# Designing a minibinder against a Thermoprotei nucleotidyltransferase domain-containing protein

Target sequence: MSINYYEVELEKVKEAVREVLEKYDYILIAVIFGSVLRRRIVRDVDIGIITSRPLAFRELTEIASQLEEKLSVEIDIVPLEEAPPLLRYKALSEGLIVINRDPKKYHYLLSEAFMELNDFEISLKMASKKPGVQ

Starting binder: DLDEEIEEMEAQLRRLRDEIYEIEAIIFVFGGPAAYRRLQELRAEKRALKEEYKEKIREEKEELARQERQ

A model of the two together, with the target as the first chain:
């Protein structure tokens, strides 16, 4: 099928995300990240979450559907503890925090992801700048 | 039977999600038009499967409701 694009306003996204997600006690941290932070026209809105227990795929789909109905945009809920370290770091470091019920866990996971990337993926980016590799 | 079909769809959606996440990370670090094109393909595939999955979940709810009315 075709690629859909949506016009969104970040402040309205923030309000909707907080209203829907704060009802779930098990959502400890929620961040908005990805292209919506930089653009008004996007393919979807990425929302990272950290929860007190793992969520079933069905639970994630239900939450996403509630937000999609409210915002009329495709929503991608990302359980950050299951995400690759680079994506987790991007979400926690660049993300707009909407819910934070556990600041200690937020900082722990951000630091853990940074250390994993500093030793591996950041080194890869630095290595790609060698004079003979251009 | 329906449970097995739903579980298979969940596994497929998870694999697509994980592949998409990996490609997004590659684009963030390195860029590249080939990676971007692959990302668009995977997003379209995931979207189609996600819609099919929602339909199956709705069918499951209707079947359970029918059984409870018995």

All structures and binding effects here come from computation, not measurement.

## Ala44Phe

How does Ala44Phe affect the binder's affinity for the target?

Result: No discernible effect is predicted, so the starting binder remains the template. On the second helix, alanine grazes target Met1 and phenylalanine packs against it. Binder Glu10 meanwhile leaves target Phe57, perhaps offsetting the gain.

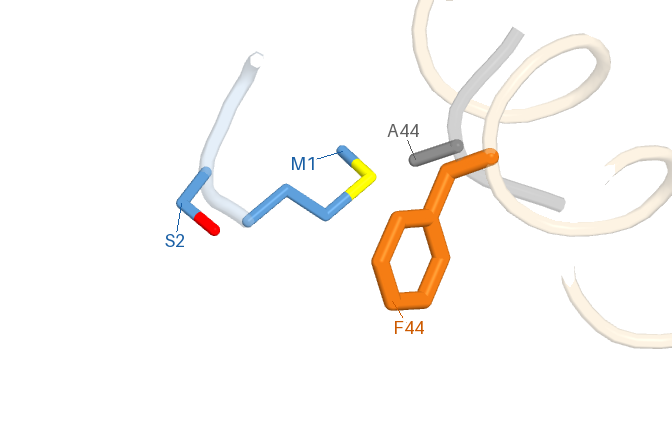
Ala44Phe near target Met1 and Ser2, with the old side chain gray, the new one orange and target residues blue. Throughout, dashed lines are the polar contacts of just the one model drawn; only those that persist from model to model count as bonds in the text.

## Arg17Asn and Tyr36Gln

Is the Arg17Asn/Tyr36Gln variant an upgrade or a downgrade?

Result: Neither; a predicted sideways move, and the template stands. On the first helix, Arg17 forms a salt bridge with target Glu82, whereas asparagine only brushes target Phe57. Binder position 36 makes no lasting contact either way. The bridge seems dispensable here.

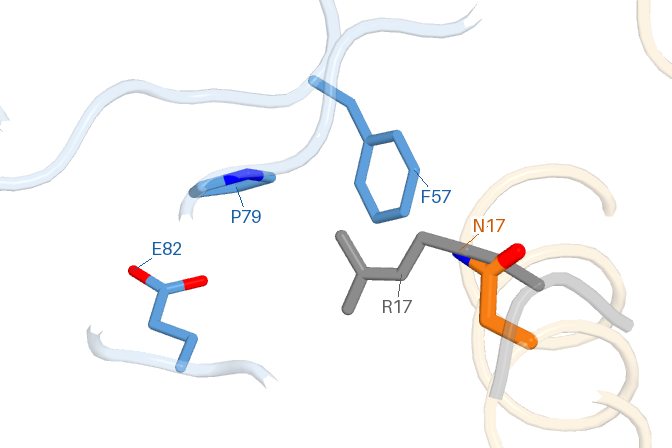
Arg17Asn with target Phe57, Pro79 and Glu82.

## Glu10Tyr

Does the Glu10Tyr variant hold onto the target as well as the template does?

Result: No, it is predicted to hold on far less well and is dropped. Glutamate, on the first helix, rests against target Phe57. The tyrosine variant cannot be placed reliably, so contacts offer no explanation; added bulk or lost charge could be responsible.

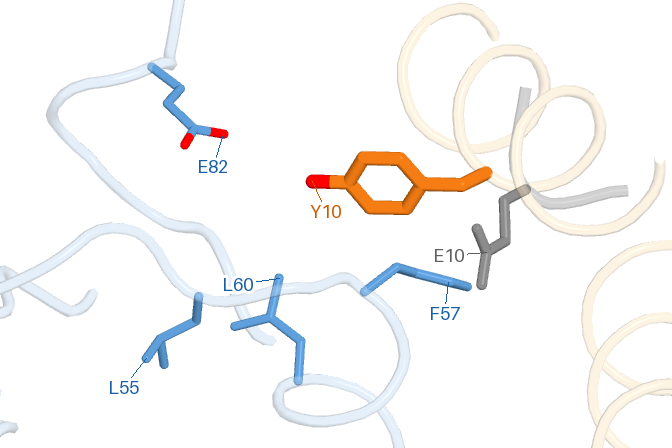
Glu10Tyr with target Leu55, Phe57, Leu60 and Glu82.

## Tyr21Trp

Tyr21Trp: keep or toss?

Result: Keep; predicted binding improves, and this variant becomes the template. Tyrosine, on the first helix, packs against target Val78, Pro84 and Leu87. Tryptophan retains these and adds target Glu82 and Ala83. Its larger ring system probably covers this mostly nonpolar patch more fully.

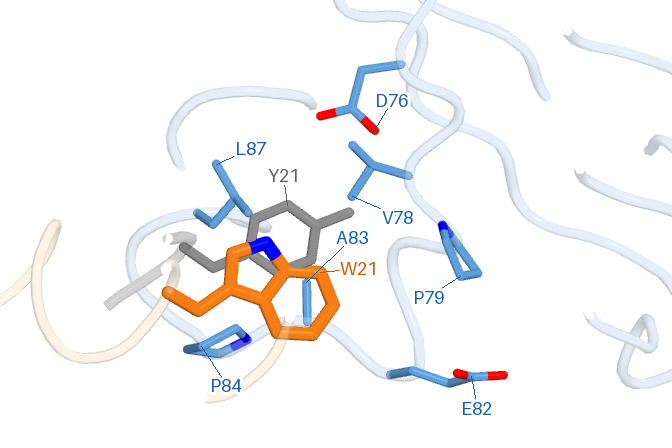
Tyr21Trp with target Asp76, Val78, Pro79, Glu82, Ala83, Pro84 and Leu87.

## Tyr53His

Will the Tyr53His variant bind the target worse?

Result: No, about equally in the prediction, so the template stays. Tyrosine, on the second helix, hydrogen-bonds to the backbone of target Arg58 and lies against target Thr61. Histidine packs on target Phe57 and Thr61 and hydrogen-bonds to the latter. One polar ring apparently substitutes for another.

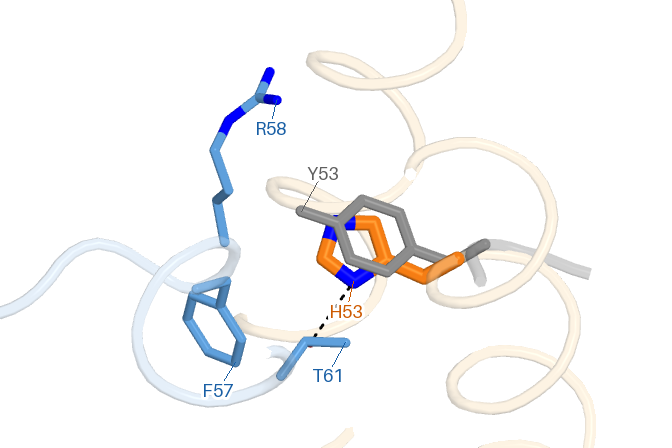
Tyr53His with target Phe57, Arg58 and Thr61.

## Val29Thr

What does Val29Thr do to affinity?

Result: Predicted affinity is essentially unchanged, and valine stays. It touches target Leu124 from the first helix, while the similarly shaped but more polar threonine finds no consistent partner. That contact probably contributes little.

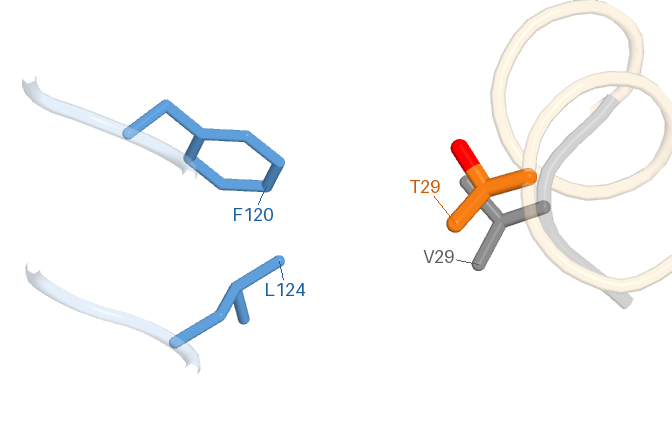
Val29Thr with target Phe120 and Leu124.

## Phe30Ala and Tyr53Arg

For binding, is Phe30Ala/Tyr53Arg an upgrade or a downgrade?

Result: A large predicted downgrade, so it is discarded. Arginine gives up tyrosine's hydrogen bond and packing and brings positive charge near target Arg58, plausibly causing repulsion. Binder Phe28 also loses target Leu86. Binder position 30 has no stable target contact before or after, but shrinking it could disturb the fold, so neither replacement can be blamed alone.

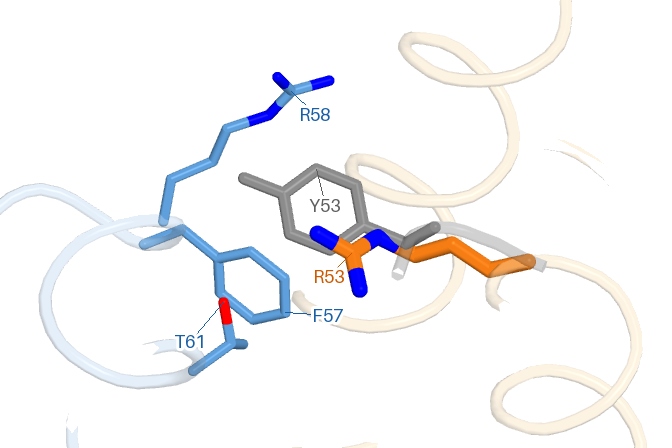
Tyr53Arg with target Phe57, Arg58 and Thr61.

## Leu13Ala and Arg17Ser

Does Leu13Ala/Arg17Ser grip the target as well as the template does?

Result: No, its predicted grip is far weaker, and the template stands. On the first helix, alanine still meets target Phe57 but offers less nonpolar surface than leucine. Serine loses the bridge to target Glu82, and binder Arg14 slips off Phe57. Since losing that bridge was tolerated earlier, suspicion falls on Leu13Ala, though it is not tested alone.

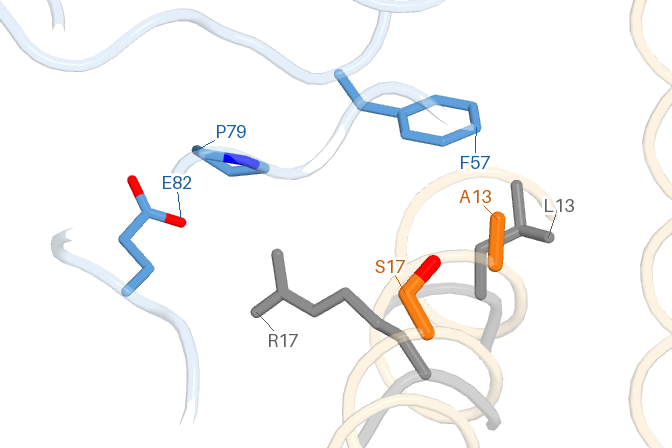
Leu13Ala and Arg17Ser with target Phe57, Pro79 and Glu82.

## Lys50Tyr

Lys50Tyr: keep or toss, binding-wise?

Result: Either; predicted binding is about the same, and lysine stays. From the second helix it forms a salt bridge with target Glu68 and a hydrogen bond to the backbone of target Ile75. Tyrosine trades both for packing against target Thr61, apparently an even exchange.

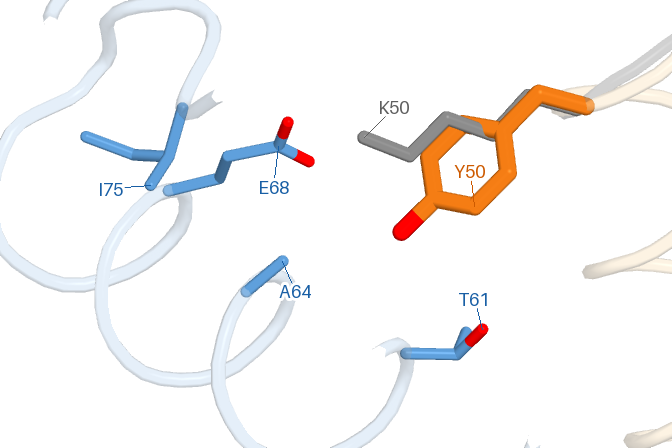
Lys50Tyr with target Thr61, Ala64, Glu68 and Ile75.

## Phe30Val and Tyr53Arg

Is Phe30Val/Tyr53Arg going to bind worse?

Result: Yes, far worse by prediction, and it is set aside. Valine just reaches target Phe120 and Leu124, while arginine again sits near target Arg58. Binder Arg17 and Trp21 lose target Glu82, and binder Phe28 loses target Leu86. Repulsion would explain both Tyr53Arg variants, but both also lack binder Phe30, so the cause remains unresolved.

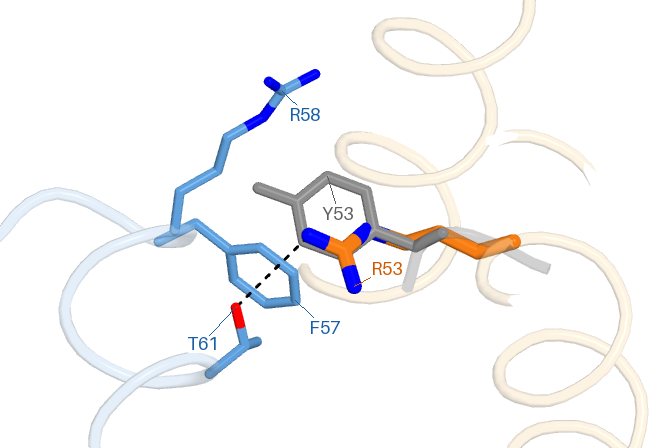
Tyr53Arg with target Phe57, Arg58 and Thr61.

## Glu10Gln

How does affinity respond to Glu10Gln?

Result: Predicted affinity decreases, so glutamate stays. Both side chains pack against target Phe57, a contact that binder Arg14 loses and binder Tyr53 gains. Glutamine matches glutamate in size but is neutral, suggesting that negative charge helps here, perhaps because target Arg58 is nearby. That would also fit the tyrosine result.

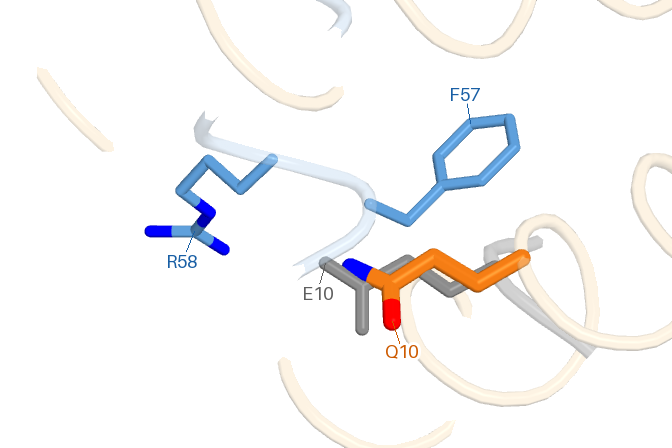
Glu10Gln with target Phe57 and Arg58.

## Phe28Tyr and Arg47His

Is Phe28Tyr/Arg47His a step up or a step down?

Result: Neither, according to the prediction, and the template is unchanged. On the first helix, tyrosine keeps phenylalanine's contact with target Leu86 but not Lys90. On the second, histidine replaces arginine's salt bridge to target Glu74 with a hydrogen bond. A new bridge between binder Lys61 and target Glu62 may compensate.

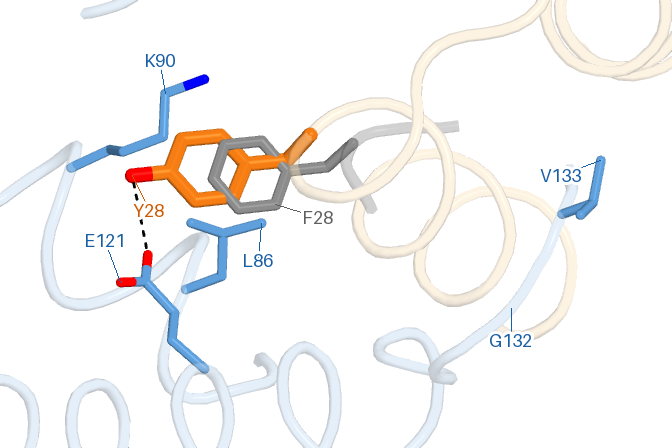
Phe28Tyr with target Leu86, Lys90, Glu121, Gly132 and Val133.

## Ala25Val and Ile57Leu

Does the Ala25Val/Ile57Leu variant still hold onto the target as well?

Result: Yes, and even better in the prediction, making it the new template. Alanine, on the first helix, has no persistent contact in the previous template, whereas valine reaches target Pro84 and Leu86. On the second helix, leucine packs against target Arg58 as isoleucine does. Filling a nonpolar gap with valine is a plausible cause, but the replacements are not separated.

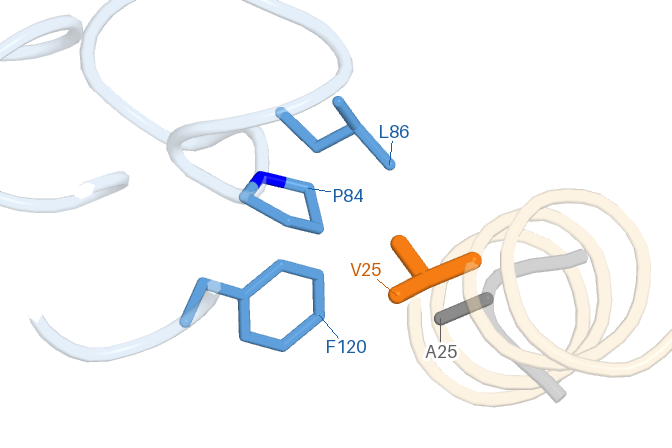
Ala25Val with target Pro84, Leu86 and Phe120.

## Ile23Leu and Glu24Trp

Ile23Leu with Glu24Trp: keep or toss?

Result: Keep; computed binding improves, and both enter the template. On the first helix, glutamate merely skims target Leu87, while tryptophan packs against target Leu86, Leu87 and Lys90. A broad ring probably suits these leucines and lysine's hydrocarbon stem better than a charge does. Binder position 23 makes no lasting target contact, although an indirect contribution cannot be excluded.

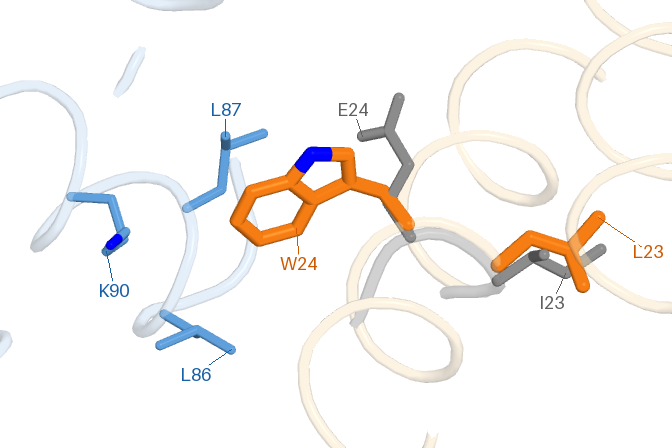
Glu24Trp and Ile23Leu with target Leu86, Leu87 and Lys90.

## Glu10Asp and Val29Leu

Will Glu10Asp/Val29Leu bind the target worse?

Result: No, it is expected to bind about equally, and the template stands. Aspartate, like glutamate in this template, only grazes target Phe57 and Arg58, and it preserves the charge that seems useful there. Leucine turns valine's faint touch on target Leu86 into packing against Leu86 and Phe120, without evident benefit.

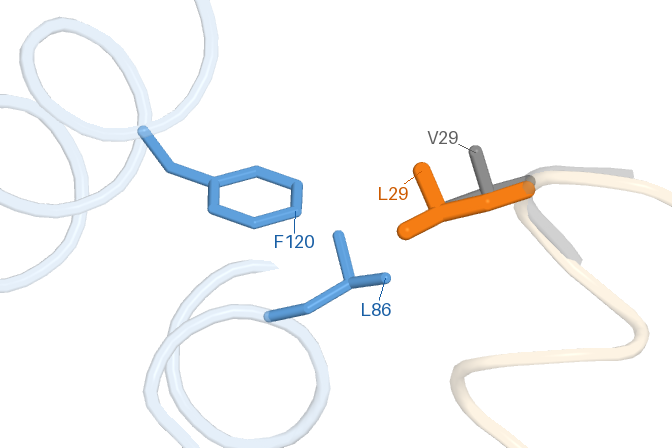
Val29Leu with target Leu86 and Phe120.

## Leu57Phe and Glu60Gln

What effect do Leu57Phe and Glu60Gln have on affinity?

Result: Computed affinity decreases, and neither is kept. On the second helix, phenylalanine packs against target Arg58 as leucine does, but glutamine loses glutamate's salt bridge to it. Binder Tyr53 also loses its hydrogen bond to that arginine's backbone. Lost charge, added bulk or both may be responsible.

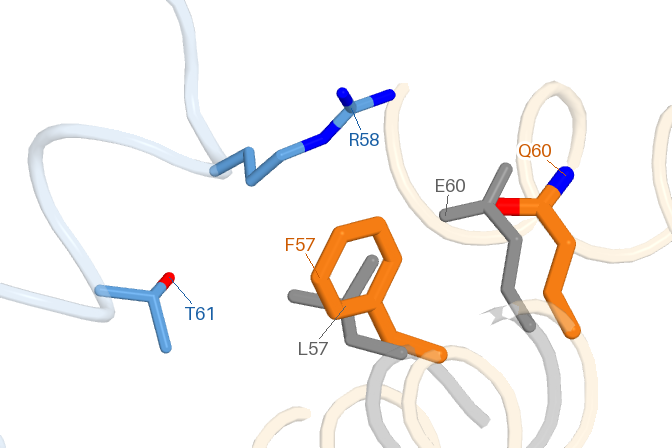
Leu57Phe and Glu60Gln with target Arg58 and Thr61.

## The final design

The best design carries Tyr21Trp, Ile23Leu, Glu24Trp, Ala25Val and Ile57Leu. It is predicted to bind far better than the starting binder, with a confidently modelled interface.

Final binder: DLDEEIEEMEAQLRRLRDEIWELWVIIFVFGGPAAYRRLQELRAEKRALKEEYKEKLREEKEELARQERQ

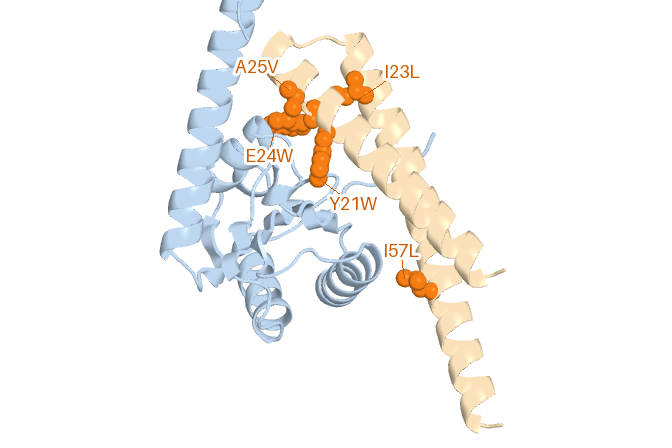
The final complex, with the target pale blue, the binder pale orange and side chains that differ from the start as orange spheres.

## What this target wants

The predictions favor broad nonpolar coverage of the target patch from Val78 to Lys90. The binder's first helix supplies it through tryptophans at 21 and 24, valine at 25 and an aromatic ring at 28; only Trp21 is shown to help on its own. Further along, they favor keeping binder Leu13 against target Phe57 and an acidic residue at binder position 10.

Around target Arg58 and Thr61, the predictions favor a polar ring at binder position 53, leucine at 57 and glutamate at 60. Binder Arg14, Arg17, Lys46, Arg47, Lys50 and Lys54 pair with the target's acidic residues, though variants replacing Arg17, Arg47 or Lys50 can be tolerated. Extra packing from binder positions 29 and 44 brings no evident gain.

The predictions argue against removing the negative charge at binder position 10. With less certainty, because these replacements come in pairs, they also disfavor arginine at 53, small residues at 13 or 30, and phenylalanine at 57 together with a neutral residue at 60.